# Redesigning a nanobody against a BolA/IbaG family protein

The target is a BolA/IbaG family iron-sulfur metabolism protein from a Gammaproteobacteria bacterium.

Target sequence: MKLSDELKKRLRQQFADAQISVQVQGASAILGVVSKDFDGRSQVQRQQLIYSLIGDLIQTGDLHAVTIQAKTPTEIDGLA

Starting nanobody, numbered sequentially along the chain: QVQLVESGGGSVQPGGSLRLSCVVSGYISSVKSVGWFRQVPGKGLEWVSGISTSSGSTYYADSVKGRFTISQDNAKNTVYLQMNSLKPEDTAMYYCAALAYFPSRGRLTYYWGKGTQVTVSS

The two are predicted to dock like this:
Amino acid sequence: MKLSDELKKRLRQQFADAQISVQVQGASAILGVVSKDFDGRSQVQRQQLIYSLIGDLIQTGDLHAVTIQAKTPTEIDGLA
Amino acid sequence: QVQLVESGGGSVQPGGSLRLSCVVSGYISSVKSVGWFRQVPGKGLEWVSGISTSSGSTYYADSVKGRFTISQDNAKNTVYLQMNSLKPEDTAMYYCAALAYFPSRGRLTYYWGKGTQVTVSS
């Protein structure tokens, strides 16, 4: 029933083996996804994909401000 | 299943105005709302404005309230974003997006245009 649990559920359904983090404060959210599914996709394409999962929440006003951090495992592993 | 074509972008000086257009085609009866997102250089994608296709209700992000107006012309299947009092921080690629329901998807989801560039510089 919590918005954070619903967001995690939607992200997990799309990105089954991804690392997922969700932080919600009021109508704002920070969504983090680390997934190989982002290979070959630009930052805009990655964020469009994630926004497509939550469009109804934006329409109802449950979410207004969303920050999306979408990376591949390789992009994360490149930090020495 | 839904196609969107944006137009009307360009370059203007601060304080100027532009009107963006988004022509919606395909299965338009499935579209519940049409809106605008933007990507400011070096930033993520930000929701800007939306309009419900059934009720005509309009919604705006706080950063654009009072300066931008969204409207629709149902006879032309077109949604407009009138942008007044433009500021350099409004510089972005603007994307039209339609929120539509198809049973094969199982939820409302966005369909996206290719974007139109707006540049505000002195």

Every structure here is computed, and each effect on binding reflects a prediction model's assessment of the interface rather than a measurement.

## Design 1: Position 32

The starting nanobody serves as the template, and the swap is glutamine in place of Lys32, a CDR1 residue that only grazes the target's Gln59.

The change is predicted to be neutral, so the template stays. Glutamine makes the same faint contact, while the nanobody's neighboring Ser33 loses its hydrogen bond to Gln59. Neither that bond nor the lysine's charge appears essential.

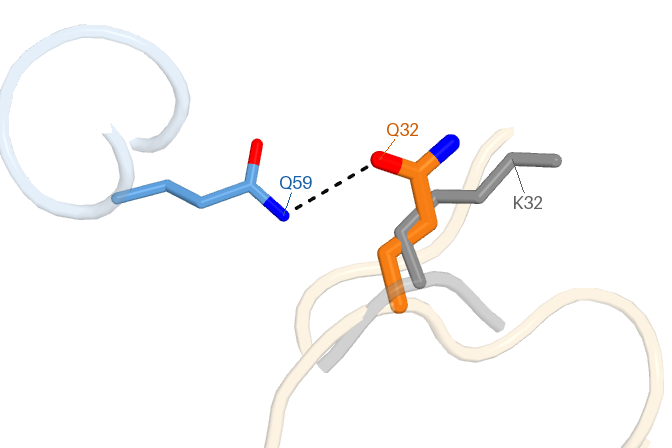
Glutamine in place of Lys32 near the target's Gln59, with the old side chain in gray, the new one in orange and target residues in blue. These views use one predicted model apiece and draw its polar contacts as dashes; a bond that most other predictions lack is treated as absent in the text.

## Design 2: Positions 33 and 107

This design puts aspartate in place of Ser33 and histidine in place of Arg107. The serine hydrogen-bonds to the target's Gln59, and the arginine, in CDR3, lies near the target's similarly charged Arg10.

Predicted binding is greatly reduced, and the model cannot place the nanobody with confidence. Removing a positive charge near another should ease repulsion, but any such benefit is outweighed. Either swap could be responsible.

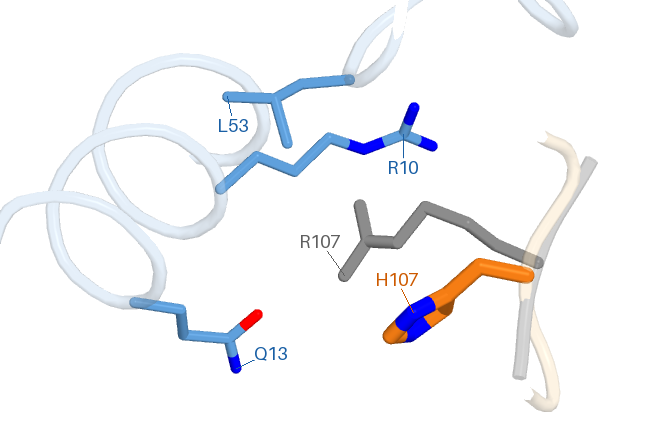
Histidine in place of Arg107, overlaid on the template's pose, with the target's Arg10, Gln13 and Leu53.

## Design 3: Positions 33 and 110

Aspartate in place of Ser33 now comes with valine in place of Tyr110. This CDR3 tyrosine rests against the target's Ser52 and Gly55, and its backbone hydrogen-bonds to that serine.

The design ranks far worse, with no reliable binding mode. Glycine leaves an open patch on a helix that a broad ring can cover, and valine may be too short to do so. The aspartate remains a suspect too.

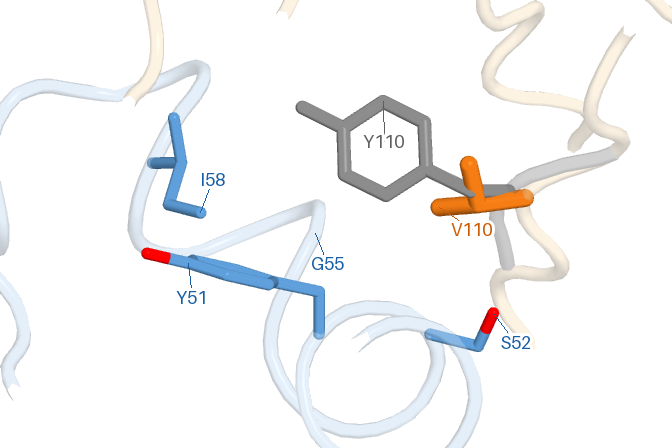
Valine in place of Tyr110, overlaid on the template's pose, with the target's Tyr51, Ser52, Gly55 and Ile58.

## Design 4: Positions 99 and 107

Both swaps are in CDR3: tyrosine in place of Leu99 and aspartate in place of Arg107. The leucine sits against the target's Gly55 and Gln59, and the arginine is near its Arg10.

Predicted affinity falls sharply, and the docking becomes uncertain. Tyrosine might be too bulky for the leucine's spot. Aspartate could in principle attract the target's Arg10, but it is much shorter than arginine and may not reach.

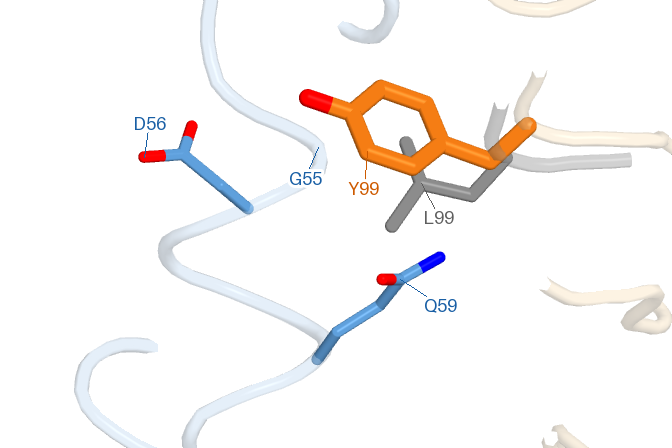
Tyrosine in place of Leu99, with the target's Gly55, Asp56 and Gln59.

## Design 5: Positions 107 and 110

Here glutamate in place of Arg107 reverses the charge near the target's Arg10. Isoleucine in place of Tyr110 changes the side chain covering the target's Ser52 and Gly55.

The pair is predicted to be strongly deleterious, and no trustworthy complex emerges. Isoleucine is hydrophobic but lacks a flat face, which may matter on this helix. Its effect cannot be separated from that of the charge reversal.

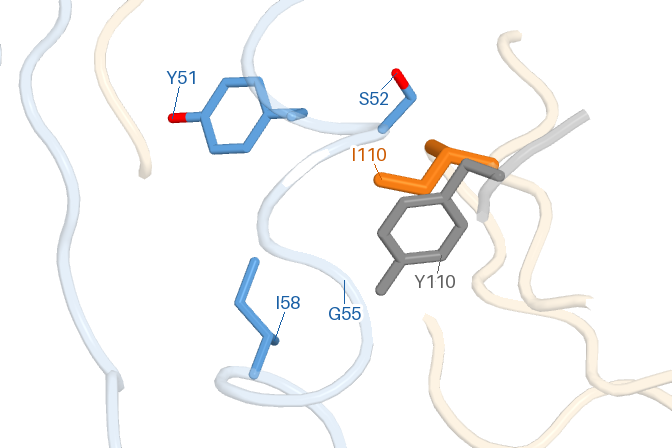
Isoleucine in place of Tyr110, with the target's Tyr51, Ser52, Gly55 and Ile58.

## Design 6: Positions 107 and 110 with amides

The same sites receive neutral, polar side chains: glutamine in place of Arg107, near the target's Arg10, and asparagine in place of Tyr110, over its Ser52 and Gly55.

This ranks far below the template, and the nanobody's position is unresolved. Amides can form hydrogen bonds, but asparagine offers much less packing surface than tyrosine. Losing the arginine could also contribute.

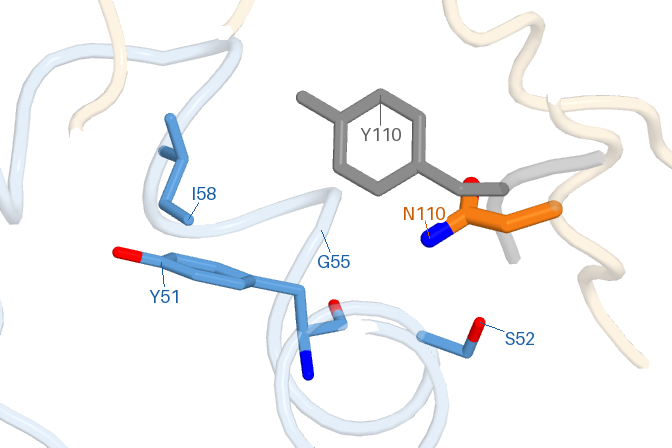
Asparagine in place of Tyr110, with the target's Tyr51, Ser52, Gly55 and Ile58.

## Design 7: Positions 52 and 110

Glutamine goes in place of the nanobody's own Ser52, a CDR2 residue with no consistent target contact. With it comes proline in place of Tyr110, whose backbone bonds to the target's Ser52.

Predicted binding drops steeply, leaving no dependable structure of the complex. Proline removes the aromatic ring and the backbone NH and restricts the chain's shape. That makes it the likelier cause, though neither swap is tested alone.

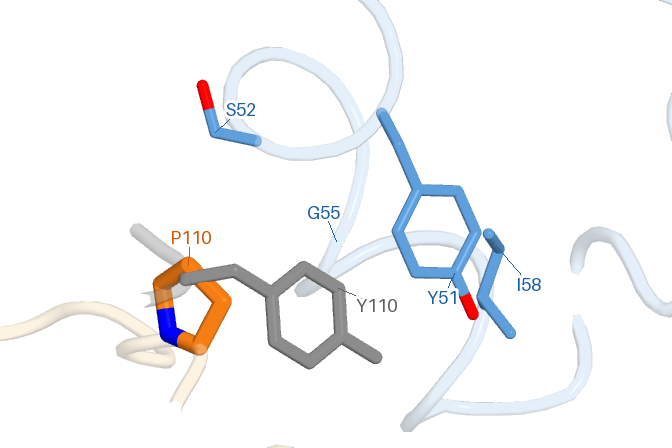
Proline in place of Tyr110, with the target's Tyr51, Ser52, Gly55 and Ile58.

## Design 8: Positions 32 and 103

This design combines glutamine in place of Lys32, which brushes the target's Gln59, with tyrosine in place of Pro103, a CDR3 residue without lasting target contact.

It ranks better and becomes the template, carrying both swaps forward. Gln32 still only brushes Gln59, the nanobody's Ser33 again loses its hydrogen bond, and Tyr103 finds no steady partner on the target.

Since the glutamine alone is neutral in design 1, the comparison points to the tyrosine, by itself or in combination. The contacts do not explain the gain, although replacing a proline could let CDR3 settle differently.

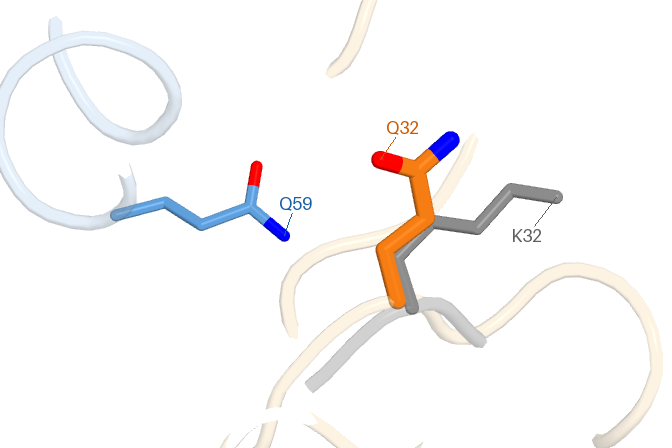
Glutamine in place of Lys32, with the target's Gln59.

## Design 9: Positions 32 and 109

The swaps are histidine in place of Gln32 and asparagine in place of Thr109, in CDR3. In the current template, the old residues make only glancing contact with the target's Gln59 and Ser52, respectively.

Predicted affinity falls a long way, and the model settles on no convincing arrangement. Such light contacts hardly explain the loss. Threonine's branched side chain may help shape the backbone next to the nanobody's Tyr110, but the histidine cannot be ruled out.

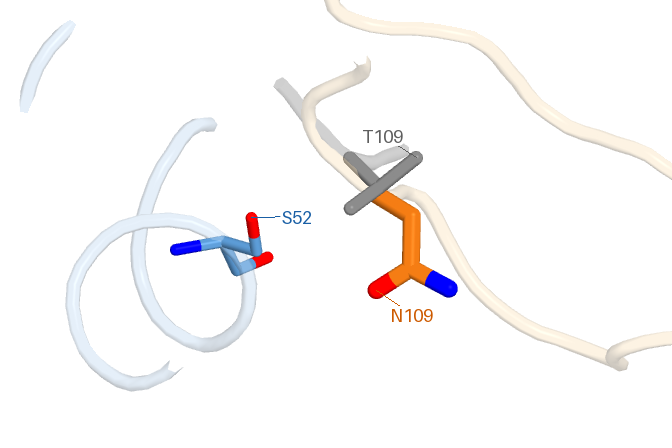
Asparagine in place of Thr109, with the target's Ser52.

## Design 10: Positions 99 and 109

Two acids enter CDR3: glutamate in place of Leu99, which lies against the target's Gly55 and Gln59, and aspartate in place of Thr109, which grazes its Ser52.

The combination is predicted to be highly deleterious, with no reliable placement on the target. Charged groups are costly to bury without a partner, and the target's nearby Asp56 could repel them.

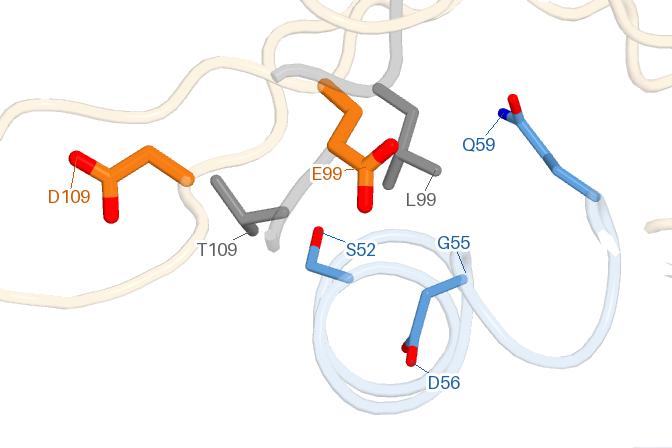
Glutamate in place of Leu99 and aspartate in place of Thr109, with the target's Ser52, Gly55, Asp56 and Gln59.

## Design 11: Positions 55 and 102

This design has aspartate in place of the nanobody's Ser55, in CDR2, and tyrosine in place of Phe102, in CDR3. Neither old residue touches the target consistently.

Predicted binding is improved, and both swaps join the template. The new side chains also lack steady target contacts, so the interface offers no direct explanation. Both are more polar and may suit exposed loop positions, but neither can be credited individually.

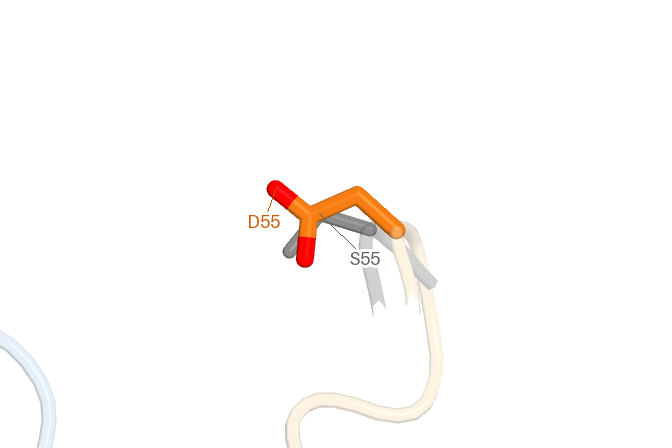
Aspartate in place of the nanobody's Ser55, with no target residue close enough to be drawn.

## Design 12: Position 108

The only swap is arginine in place of Leu108, a CDR3 residue that leans on the target's Asp56.

The design ranks worse and is set aside. Despite the opposite charges, arginine forms no salt bridge and merely skims the target's Ser52, Asp56 and Gln59. The nanobody's Ser33 gains packing against Gln59, but its Tyr110 loses the backbone hydrogen bond to the target's Ser52. A long, flexible side chain seems to seat this stretch of the loop less well.

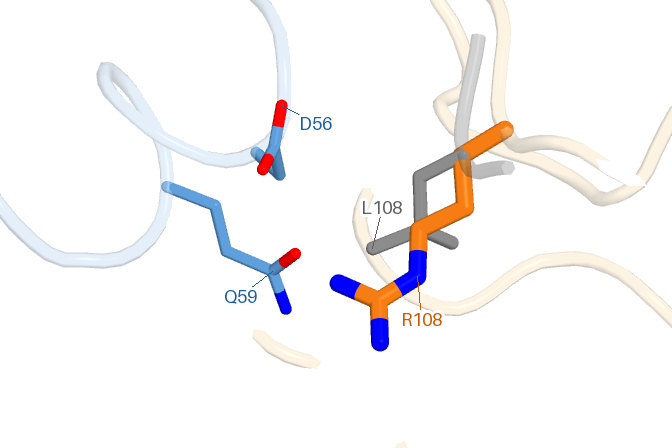
Arginine in place of Leu108, with the target's Asp56 and Gln59.

## Design 13: Positions 109 and 110

Valine in place of Thr109 is paired with threonine in place of Tyr110. In this template, Thr109 hydrogen-bonds to the backbone of the target's Ser52. Tyr110 bonds to that serine through its own backbone and covers the target's Tyr51, Ser52 and Gly55.

Predicted binding is severely reduced, and the binding mode is uncertain. Valine keeps threonine's shape without its hydroxyl, while the second swap removes the ring. Together they probably undermine both hydrogen bonding and packing along the helix.

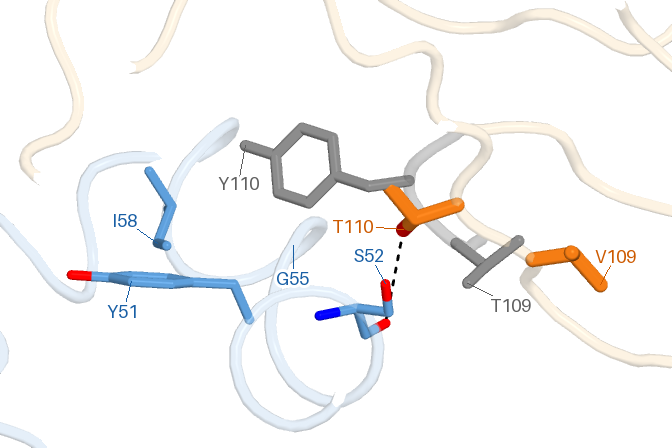
Threonine in place of Tyr110 and valine in place of Thr109, with the target's Tyr51, Ser52, Gly55 and Ile58.

## Design 14: Position 110

Asparagine in place of Tyr110 is now tested alone, at the site that spans the target's Tyr51, Ser52 and Gly55.

It ranks far worse. Asparagine still packs against the target's Ser52, but the Tyr51 and Gly55 contacts and the backbone hydrogen bond are gone. Elsewhere, the nanobody's Leu99 picks up the target's Asp56, and its Arg107 is no longer close to Arg10.

This swap is enough to cause a large predicted loss. The ring likely both covers the helix and holds the backbone in position, which fits every other replacement of Tyr110 so far.

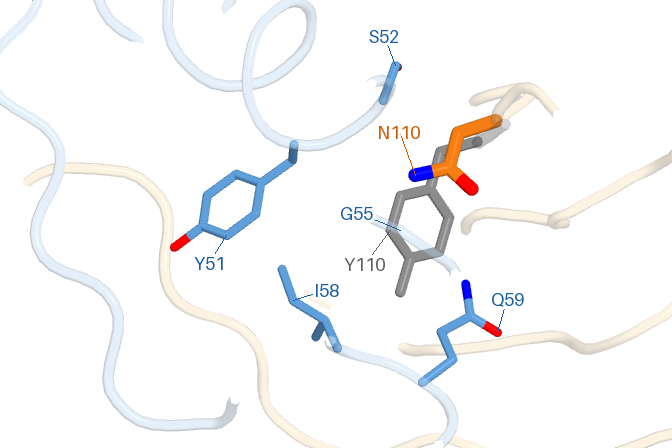
Asparagine in place of Tyr110, with the target's Tyr51, Ser52, Gly55, Ile58 and Gln59.

## Design 15: Positions 99 and 108

Valine goes in place of both Leu99 and Leu108. The first leucine contacts the target's Gly55 and Gln59, and the second its Asp56.

Predicted affinity falls heavily, and the nanobody cannot be docked with confidence. Hydrophobicity alone is apparently not enough. Valine is shorter and branches next to the backbone, so it may leave a gap or distort the loop at either site.

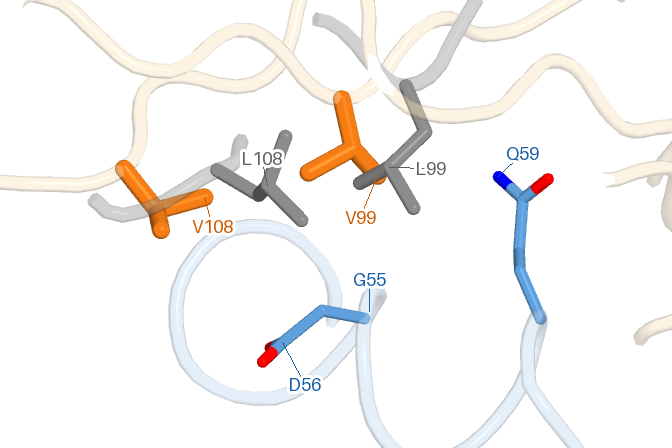
Valine in place of Leu99 and Leu108, with the target's Gly55, Asp56 and Gln59.

## Design 16: Position 99

This design isolates glutamate in place of Leu99, the residue lying against the target's Gly55 and Gln59.

The swap is predicted to be strongly deleterious and yields no dependable complex. It could therefore account for design 10 by itself. Taken with the tyrosine and valine designs, it suggests that this site needs a nonpolar side chain of about leucine's size and shape.

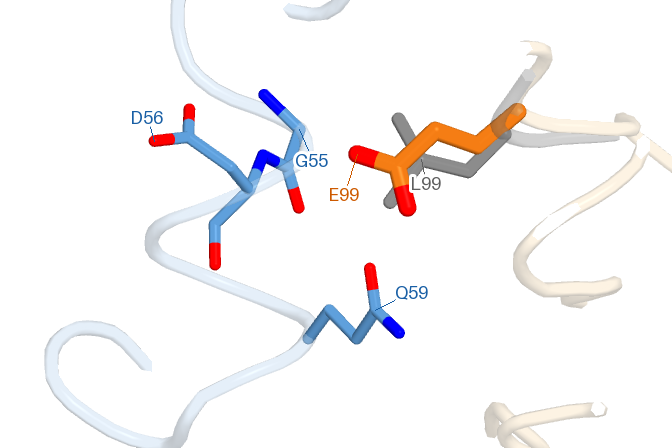
Glutamate in place of Leu99, with the target's Gly55, Asp56 and Gln59.

## Design 17: Position 108 with proline

The swap is proline in place of Leu108, which rests on the target's Asp56.

Predicted affinity rises, and this becomes the template. Proline keeps the Asp56 contact. Its neighbor Arg107 gains a salt bridge to the target's Glu6 and packs against Arg10 and Asp56.

Proline probably fixes the loop in a shape that presents the arginine well, something arginine or valine at position 108 would not enforce. The nearby like charge of the target's Arg10 thus appears tolerable.

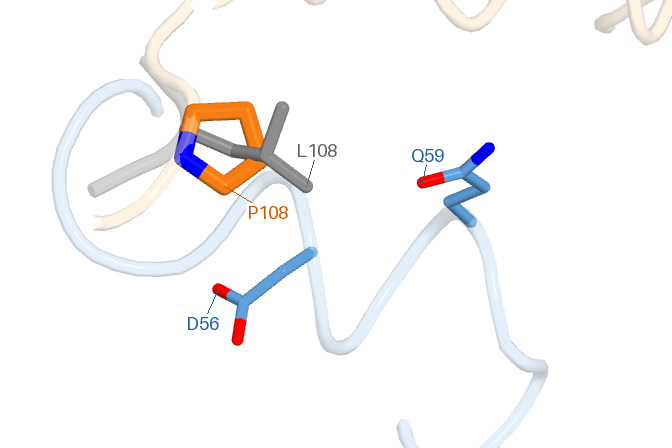
Proline in place of Leu108, with the target's Asp56 and Gln59.

## The best design

Design 17 is the best overall, ranking far better than the starting nanobody with a confidently predicted interface. It carries Gln32, Asp55, Tyr102, Tyr103 and Pro108.

Final sequence: QVQLVESGGGSVQPGGSLRLSCVVSGYISSVQSVGWFRQVPGKGLEWVSGISTSDGSTYYADSVKGRFTISQDNAKNTVYLQMNSLKPEDTAMYYCAALAYYYSRGRPTYYWGKGTQVTVSS

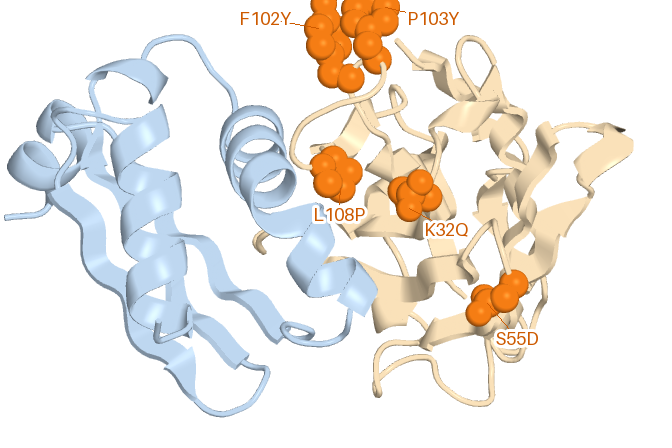
The final complex, with the target in pale blue, the nanobody in pale orange and the side chains that differ from the start as orange spheres.

## What this target wants

The predictions favor a binder that covers the target's helical surface from Val44 to Gln59, and the nanobody's framework does much of that work. Its Gln39 and Tyr95 meet the target's Val44, while Phe37 and Trp47 reach Ile58. The nanobody's Phe37, Leu45 and Trp112 gather around the target's Tyr51, with Leu45 also forming backbone hydrogen bonds to Gln47 and Tyr51, and Trp112 bonding to the target's Ser52. These framework positions are never varied, so their importance is inferred from contacts alone.

In CDR3, the clearest predicted preferences are tyrosine's broad ring at 110, leucine's nonpolar bulk at 99 and a rigid proline at 108. Threonine's hydroxyl at 109 and arginine's long, positive side chain at 107 also look worth keeping, though both are only replaced alongside other swaps. Loop positions without steady target contact offer further room for predicted gains.

The predictions argue against small or nonaromatic residues at nanobody position 110, an acid at 99 and arginine at 108. They also discourage choosing a charge from one neighbor alone, since an apparent attraction may never form and an apparent repulsion can sit beside a useful salt bridge.